# Tuning an antibody Fv against a DUF3870 domain-containing protein

The target is a DUF3870 domain-containing protein from Thermanaerosceptrum fracticalcis, and the binder is an antibody Fv.

Target sequence: MRGGNIVLPSSNKNWYVVGHGKLPTDIPTAKFLDIVLIGLEIDPNTDLIVNAYCTLYTPLARNMIRKMMIGYNISSQAEEIIKQIETRFHAASQRAIIVAFKNACINYSKAKQKQLNK

Starting binder, with residues numbered sequentially along each chain: VH: EVQLQQSGPELVKPGASVKMSCKASGYTFTDSDMHWVKQKPGQGLEWIGYIALVKDLTKYNEKFKGKATLTSDKSSSTAYMELSSLASEDSAVYYCARMQFSEDGVYWGQGTLVTVSA VL: NIMMTQSPSSLAVSAGEKVTMSCKSSQSHSFSFFGVLNLAWYQQKPGQSPKLLIYWRSKRASGVPDRFTGSGSGTDFTLTISSVQAEDLAVYYCHQIGSGTTFGGGTKLEIK

Predicted structure:
């Protein structure tokens, strides 16, 4: 069932990349373990983000972030995704999510460079 | 085979508007961004903006905000650019370009000549 | 935003000579996501639309002769034509895709 979510075609040739970001803490040390992960499924032929997951506590927050990422071209529209998060996701985790996404972008770029060097 | 067919030349008066078209064939229209580029006679290429067709996202070079408006009609696989408040500096060839950098999928239209008569 | 500076603005060579032209990018926060990998080179012959030569910095597009080579690292990129032919008369543009999408100013190649 495709109702309620944007669905792009999935393929066994799609790539998966992960990025992480650390939540800001004001001490104690236990807050240094608060990490946000973002997983992205990307079609390497189009650079379109096919699916996304963010390790936020509530399903509502996870789905909001997912919707801000799916359907964007990661190689040309990464800043638009960041702008969506900055302007529409008003939570203490906002900065950590942005860092995690930037980290995923770098990991995707590294994977592309490795493929080009083959 | 990818083809981008642009609308014919336009001769317009100062202060008028013009809307030109770029009809795409030979690929899935929504998989790639459509870019628009200005080239004055004997001069270089100047990026105007793009429309990303999955999300209907537009992005403009700051110089062209308020001058250019990018739209599309997915049912006819056609991208459009409207130029407003035309002046002599707007006389140029305007290209559409389908840009997909994960494959060798950058293709240019033949250009639309716009002449603003004094 | 990323600025692309090409040099020289023009050059003239004899057929068979090797030419090298330069493209330098400014650095911005948006460029750092994909580094230098989103760099393309286009050839524009007189009276024609641009044609893709090189993408992802060094990958030749289909049908492009192997005398055309793209290279570079960091912010410095080059296009090399190993043995220029008469049909290579054109202006060559570099182009970086991203949030600062920008064309270089072009290098005009003339054949003596």
């Amino acid at each position: 069932m495709r109702g309620g979510n944007i669905v792009l075609p999935s393929s066994n040739k799609n790539w998966y990349v992960v990025g992480h970001g650390k939540l800001p803490t004001d001490i104690p040390t236990a807050k240094f373990l608060d990490i946000v992960l973002i997983g992205l499924e990307i079609d390497p032929n189009t650079d379109l983000i096919v699916n996304a997951y963010c390790t936020l506590y509530t399903p509502l927050a996870r789905n909001m972030i997912r919707k801000m990422m799916i359907g964007y071209n990661i190689s040309s529209q990464a800043e638009e995704i960041i702008k969506q998060i900055e302007t529409r996701f008003h939570a203490a985790s906002q900065r950590a999510i942005i860092v995690a996404f930037k980290n995923a972008c770098i990991n995707y770029s590294k994977a592309k460079q490795k493929q080009l060097n083959k | 085979e990818v083809q981008l067919q642009q609308s014919g030349p336009e001769l317009v008066k100062p202060g008028a508007s013009v809307k030109m078209s770029c009809k795409a064939s030979g690929y899935t229209f929504t998989d790639s961004d459509m870019h628009w580029v200005k080239q004055k006679p004997g001069q270089g290429l100047e990026w105007i903006g793009y429309i990303a067709l999955v999300k209907d996202l537009t992005k403009y070079n700051e110089k062209f905000k308020g001058k250019a408006t990018l739209t599309s009609d997915k049912s006819s696989s056609t991208a459009y650019m409207e130029l407003s408040s035309l002046a002599s500096e707007d006389s140029a060839v305007y290209y559409c370009a389908r840009m997909q950098f994960s494959e060798d999928g950058v293709y240019w239209g033949q250009g639309t000549l716009v002449t603003v008569s004094a | 935003n990323i600025m692309m500076t090409q040099s020289p603005s023009s050059l003239a060579v004899s057929a068979g000579e090797k030419v090298t032209m330069s493209c330098k990018s400014s650095q911005s926060h948006s460029f750092s996501f994909f580094g230098v990998l989103n760099l393309a080179w286009y050839q524009q012959k007189p009276g024609q639309s641009p044609k893709l030569l090189i993408y992802w910095r060094s990958k030749r597009a289909s049908g492009v002769p192997d005398r055309f080579t793209g290279s570079g690292s960091g912010t410095d990129f080059t296009l090399t034509i190993s043995s220029v032919q008469a049909e290579d008369l054109a202006v060559y543009y570099c182009h970086q895709i991203g949030s600062g999408t920008t064309f270089g100013g072009g290098t005009k190649l003339e054949i003596k």

Every structure and every change in binding described here was computed, and none was measured.

## 1. Light-chain p.Phe33Tyr

The first mutant carried one swap, light-chain p.Phe33Tyr in CDR-L1, and was predicted to leave binding about unchanged. The starting design therefore stayed the running best. Phe33 had packed against the target's Ala78. Tyr33 leaned instead on the target's Ile82 and Lys102, and its backbone hydrogen-bonded to the backbone of Ile106. The likely reason for so small an effect is that tyrosine keeps the aromatic ring and adds only a hydroxyl.

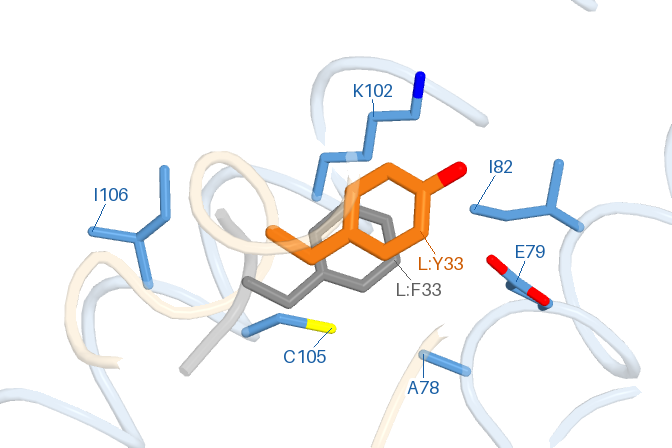
Light-chain p.Phe33Tyr, with the old side chain in gray, the new one in orange, and target residues including Ala78, Ile82, Lys102 and Ile106 in blue. In every panel, a dashed line is a polar contact in that particular model; the text follows the consensus of the predictions, so the two can differ.

## 2. Heavy-chain p.Lys55Asp

This mutant swapped heavy-chain p.Lys55Asp in CDR-H2, and the change was predicted to diminish binding greatly, so it was dropped. Lys55 had packed on the target's Gly71 and Tyr72, while its side chain hydrogen-bonded to the backbone of Ile70. For Asp55 the model gave no trustworthy placement, so no new contacts can be compared. A plausible reason is that aspartate is shorter and reverses the charge, leaving it poorly suited to the role lysine had filled.

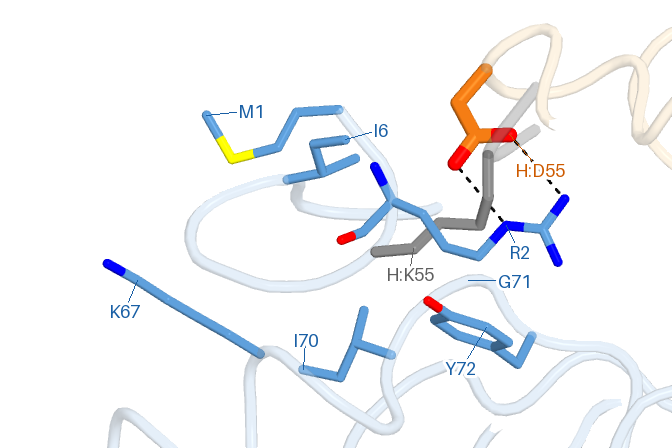
Heavy-chain p.Lys55Asp, shown near the target's Lys67, Ile70, Gly71 and Tyr72.

## 3. Heavy-chain p.Ser102Thr with light-chain p.Phe34Ala

Two swaps came together here: heavy-chain p.Ser102Thr in CDR-H3 and light-chain p.Phe34Ala in CDR-L1. The pair was predicted to boost binding plainly and became the running best. Ser102 had packed on the target's Asn45 and hydrogen-bonded to Asp47; Thr102 kept only the packing. Phe34 had made slight contact with the target's Cys105 and Ser109, and Ala34 made no steady contact at all. Elsewhere, heavy-chain Lys59 added packing on Glu80, to which it had already been joined by a salt bridge, while heavy-chain Leu57 lost its packing on Tyr72. These contacts do not explain the gain, and neither swap can be given the credit.

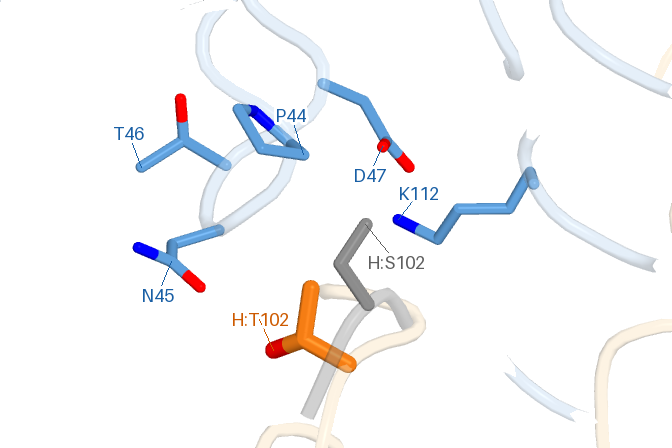
Heavy-chain p.Ser102Thr, shown near the target's Asn45, Thr46 and Asp47.

## 4. Light-chain p.Lys59Asn

Light-chain p.Lys59Asn, in CDR-L2, was the only swap in this mutant. It was predicted to boost binding plainly, and it was carried forward. Lys59 had packed on the target's Leu116. Asn59 kept that contact and added a side-chain hydrogen bond to the backbone of Lys112. Further off, heavy-chain Asp33 gained a hydrogen bond to Ser76 and light-chain Leu37 gained packing on Cys105 and Ile106, though light-chain Trp56 let go of Leu116. The swap probably helped by removing a positive charge close to the target's own Lys112 while keeping a polar side chain.

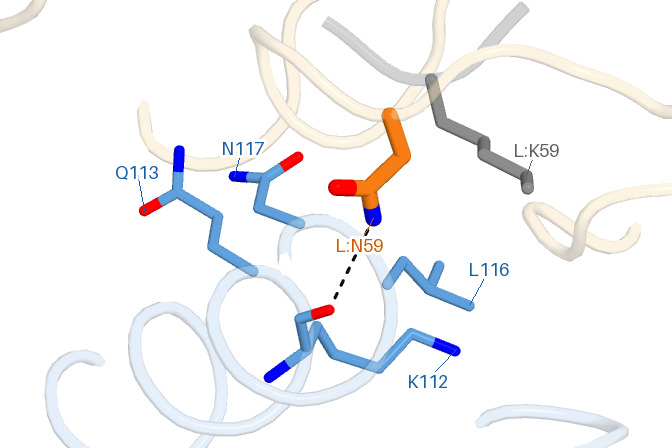
Light-chain p.Lys59Asn, shown near the target's Lys112, Gln113 and Leu116.

## 5. Light-chain p.Trp56Glu with light-chain p.Asn59Leu

Both swaps in this mutant, light-chain p.Trp56Glu and p.Asn59Leu, fell in CDR-L2. Together they were predicted to diminish binding greatly, and the running best was kept. Trp56 had packed on the target's Ser75, Tyr108, Ser109 and Lys112. Glu56 touched only Lys112, with which it formed a salt bridge; the backbone hydrogen bond from position 56 to Gln113 survived. Leu59 packed on Gln113, Leu116 and Asn117 but lost the hydrogen bond to the Lys112 backbone. One reading is that a new salt bridge could not make up for the lost aromatic surface, though the two swaps were not separated.

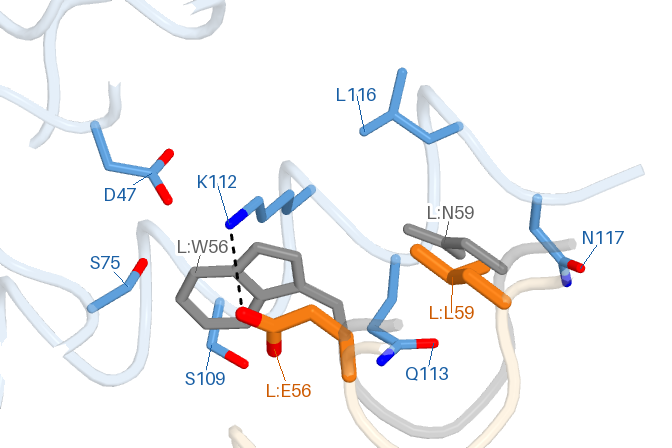
Light-chain p.Trp56Glu and p.Asn59Leu, shown near the target's Ser75, Ser109, Lys112, Gln113 and Leu116.

## 6. Light-chain p.Asn38Ser with light-chain p.Ile97Leu

This mutant joined light-chain p.Asn38Ser in CDR-L1 to light-chain p.Ile97Leu in CDR-L3. It was predicted to diminish binding greatly and went no further. Position 38 made only slight contact with the target's Ser75 before and after. Ile97 had packed on Ser76, which Leu97 merely grazed. Light-chain Leu37 also lost Cys105 and Ile106, and Trp56 lost Ser75, while light-chain Phe31 gained packing on Glu79. The contacts thinned out, but not enough to account clearly for so large a drop, and the share of each swap is unknown.

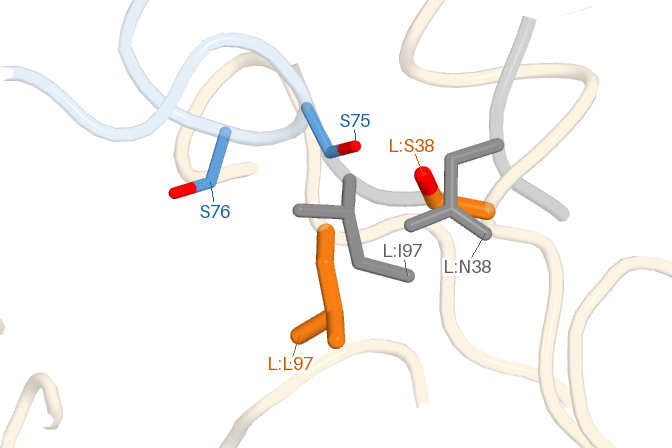
Light-chain p.Asn38Ser and p.Ile97Leu, shown near the target's Ser75 and Ser76.

## 7. Heavy-chain p.Tyr50Glu

With heavy-chain p.Tyr50Glu in CDR-H2 as its single swap, this mutant was predicted to diminish binding greatly, and it was set aside. Tyr50 had packed on the target's Gln77. Glu50 had no reliable modelled position, so its contacts cannot be read. The loss may reflect an aromatic ring giving way to a smaller, negatively charged side chain.

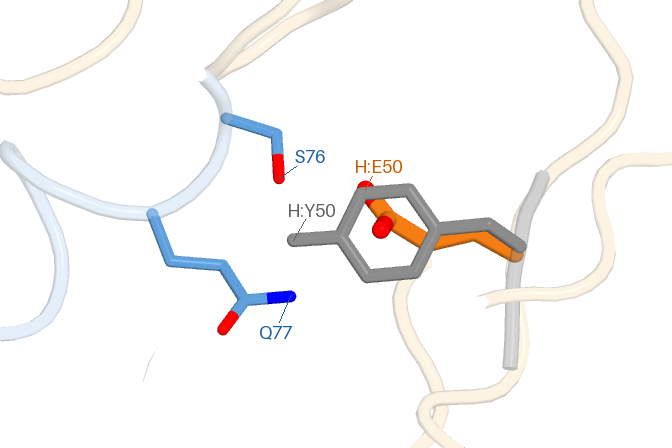
Heavy-chain p.Tyr50Glu, laid onto the earlier design's pose near the target's Ser76 and Gln77.

## 8. Heavy-chain p.Phe101Leu with light-chain p.Arg57Trp

The swaps were heavy-chain p.Phe101Leu in CDR-H3 and light-chain p.Arg57Trp in CDR-L2. Binding was predicted to be greatly diminished, and neither was kept. Phe101 had lightly touched the target's Asp47, Ser75 and Lys112; Leu101 held no steady contact. Arg57 had hydrogen-bonded to Ser109 and Gln113, whereas Trp57 only packed on Gln113. Heavy-chain Gln100 gained a hydrogen bond to the Thr46 backbone, but heavy-chain Thr102 lost Asn45 and light-chain Asn59 lost its bond to the Lys112 backbone. Tryptophan's poorer hydrogen-bonding ability may have contributed, but the pair leaves the blame undivided.

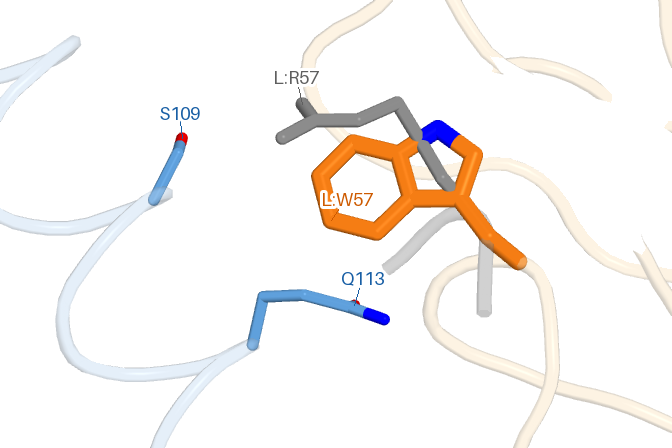
Light-chain p.Arg57Trp, shown near the target's Ser109 and Gln113.

## 9. Heavy-chain p.Lys55Arg

Position 55 of the heavy chain was changed again, this time by p.Lys55Arg alone. The swap was predicted to boost binding plainly, and it set a new running best. Lys55 had packed on the target's Ile6, Gly71 and Tyr72 and hydrogen-bonded to the Ile70 backbone. Arg55 kept all of that and added a hydrogen bond to the backbone of Lys67. Arginine probably suits this spot because it retains the positive charge and can form more hydrogen bonds than lysine.

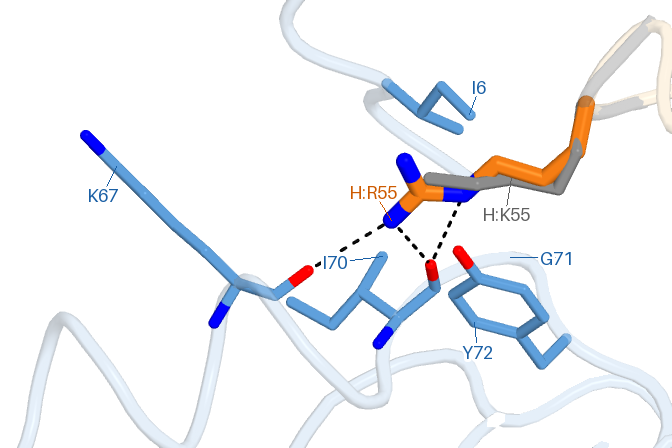
Heavy-chain p.Lys55Arg, shown near the target's Ile6, Lys67, Ile70, Gly71 and Tyr72.

## 10. Light-chain p.Leu37Lys

A lone swap in CDR-L1, light-chain p.Leu37Lys, was predicted to diminish binding greatly, leaving the running best in place. Leu37 had packed on the target's Ser75 and Cys105, and its backbone had hydrogen-bonded to Ser109. Lys37 kept no steady contact. Heavy-chain Tyr50 also lost its hydrogen bond to the Ser76 backbone, outweighing, it seems, a few gains such as light-chain Ser99 bonding to Glu79. The likely problem is a charged side chain replacing a greasy one.

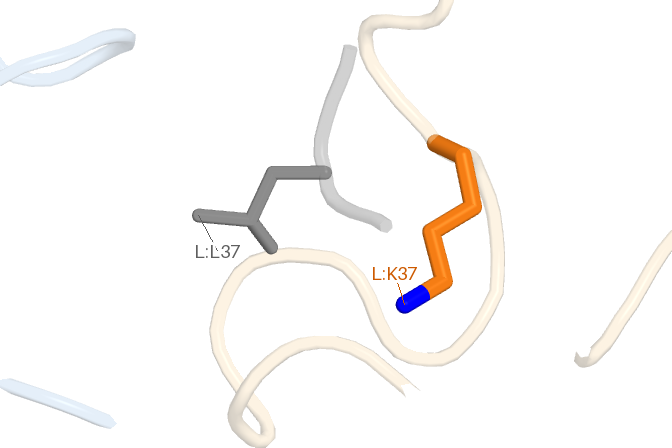
Light-chain p.Leu37Lys, with the old binder laid onto the new pose and no target residue close enough to be drawn.

## 11. Heavy-chain p.Ala52Tyr with light-chain p.Asn59Ser

Here heavy-chain p.Ala52Tyr in CDR-H2 was paired with light-chain p.Asn59Ser in CDR-L2. The mutant was predicted to diminish binding greatly and was not adopted. Ala52 had only brushed the target's Gln77; Tyr52 packed on it and hydrogen-bonded to the Gly71 backbone. Ser59 packed on Leu116 but lost the bond Asn59 had made to the Lys112 backbone. The whole pose shifted, and heavy-chain Asp33 and Tyr50 lost their hydrogen bonds at Ser76. Tyrosine's added bulk may have forced the shift, but the swaps were not tested apart.

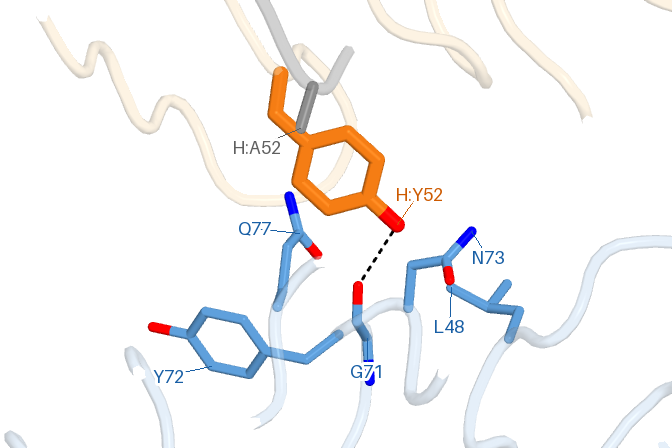
Heavy-chain p.Ala52Tyr, shown near the target's Leu48, Gly71, Tyr72 and Gln77.

## 12. Heavy-chain p.Val54Leu with light-chain p.Phe33Tyr

Heavy-chain p.Val54Leu in CDR-H2 was joined by light-chain p.Phe33Tyr, seen earlier by itself. The pair was predicted to diminish binding plainly and was rejected. Val54 had packed on the target's Ile6 and Gly71, and Leu54 reached Leu8 and Leu48 as well. Phe33 had packed on Lys102, which Tyr33 hardly met. Heavy-chain Leu57 lost Tyr72. Since Leu54 made more contacts, not fewer, the contacts do not explain the result. The tyrosine had been about neutral in an earlier background, which casts some suspicion on the leucine without proving it.

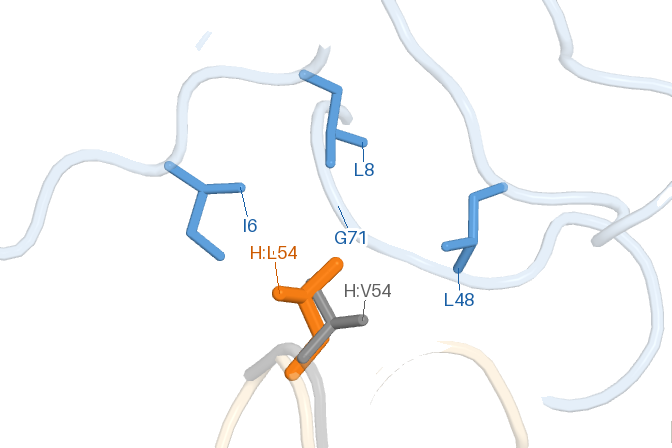
Heavy-chain p.Val54Leu, shown near the target's Ile6, Leu8, Leu48 and Gly71.

## 13. Light-chain p.Leu37Lys with light-chain p.Gly100Thr

Light-chain p.Leu37Lys returned, now alongside light-chain p.Gly100Thr in CDR-L3. Binding was again predicted to be greatly diminished, and the running best stood. Lys37 once more lost every steady contact, and Thr100 lost the backbone hydrogen bond Gly100 had made to the target's Glu79. The pose shifted, too. Because the lysine had been greatly harmful alone in this same background, it could suffice as the cause; the effect of the threonine remains unknown.

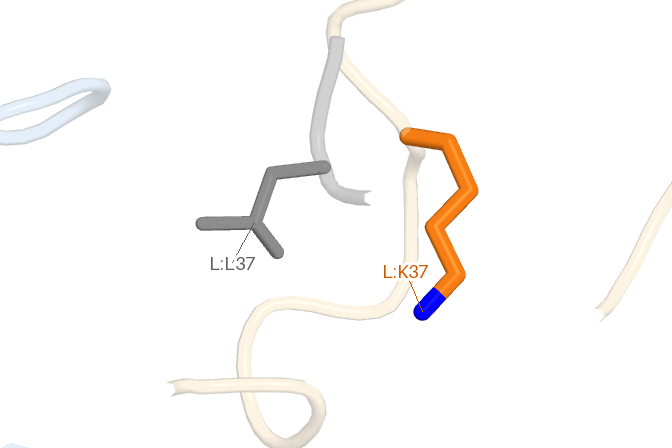
Light-chain p.Leu37Lys, with the old binder laid onto the new pose and no target residue close enough to be drawn.

## 14. Light-chain p.Ala34Phe

This mutant's one swap, light-chain p.Ala34Phe, restored the starting residue in CDR-L1, and it was predicted to leave binding about unchanged. Alanine was retained. Ala34 had made no steady contact, while Phe34 packed on the target's Ala78, Glu79, Ile82 and Lys102. Why those added contacts brought no predicted benefit is not clear from the model.

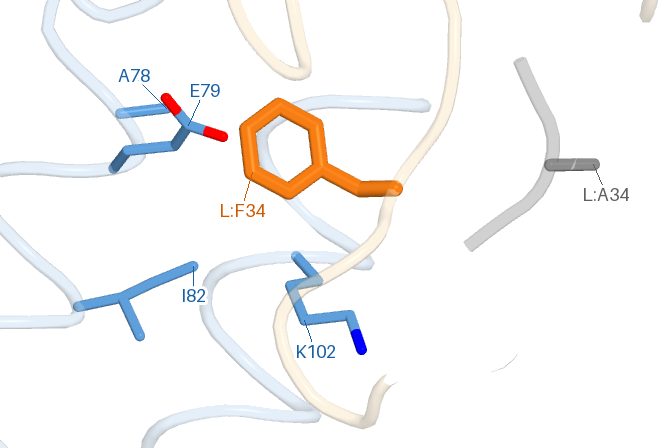
Light-chain p.Ala34Phe, with the old binder laid onto the new pose near the target's Ala78, Glu79, Ile82 and Lys102.

## The overall best

The overall best was the mutant from trial 9, which combined heavy-chain p.Ser102Thr and p.Lys55Arg with light-chain p.Phe34Ala and p.Lys59Asn. Compared with the start, it was predicted to boost binding greatly.

Final binder: VH: EVQLQQSGPELVKPGASVKMSCKASGYTFTDSDMHWVKQKPGQGLEWIGYIALVRDLTKYNEKFKGKATLTSDKSSSTAYMELSSLASEDSAVYYCARMQFTEDGVYWGQGTLVTVSA VL: NIMMTQSPSSLAVSAGEKVTMSCKSSQSHSFSFAGVLNLAWYQQKPGQSPKLLIYWRSNRASGVPDRFTGSGSGTDFTLTISSVQAEDLAVYYCHQIGSGTTFGGGTKLEIK

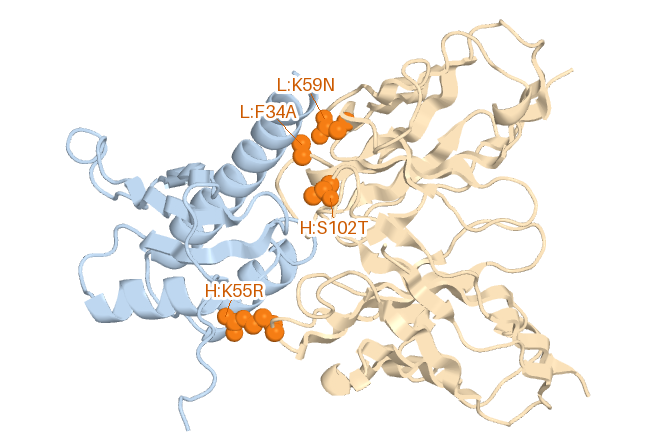
The whole final complex, with the target in pale blue, the binder in pale orange, and the side chains that differ from the start as orange spheres.

## What this target wants from a binder

The predictions favored a long, positively charged side chain at heavy-chain position 55, where arginine surpassed lysine and aspartate failed. They favored tyrosine over glutamate at heavy-chain position 50, beside the target's Ser76 and Gln77, and greasy leucine over lysine at light-chain position 37, near Ser75 and Cys105.

At light-chain position 59, asparagine was favored over lysine; leucine and serine appeared only in losing pairs, so their own effects are unsettled. The same doubt covers light-chain Trp56, Arg57, Ile97 and Gly100, although keeping them was the safer choice. Heavy-chain Lys59, never varied, faced the target's Glu80 with a matching opposite charge.

Light-chain positions 33 and 34 tolerated single swaps, so they offered little to gain from those tried. The main things to avoid were a negative charge at heavy-chain positions 50 and 55 and a positive one at light-chain position 37. Extra contacts alone were no guide: enlarging heavy-chain Val54 or Ala52 added some, yet both swaps sat in pairs predicted to bind less well.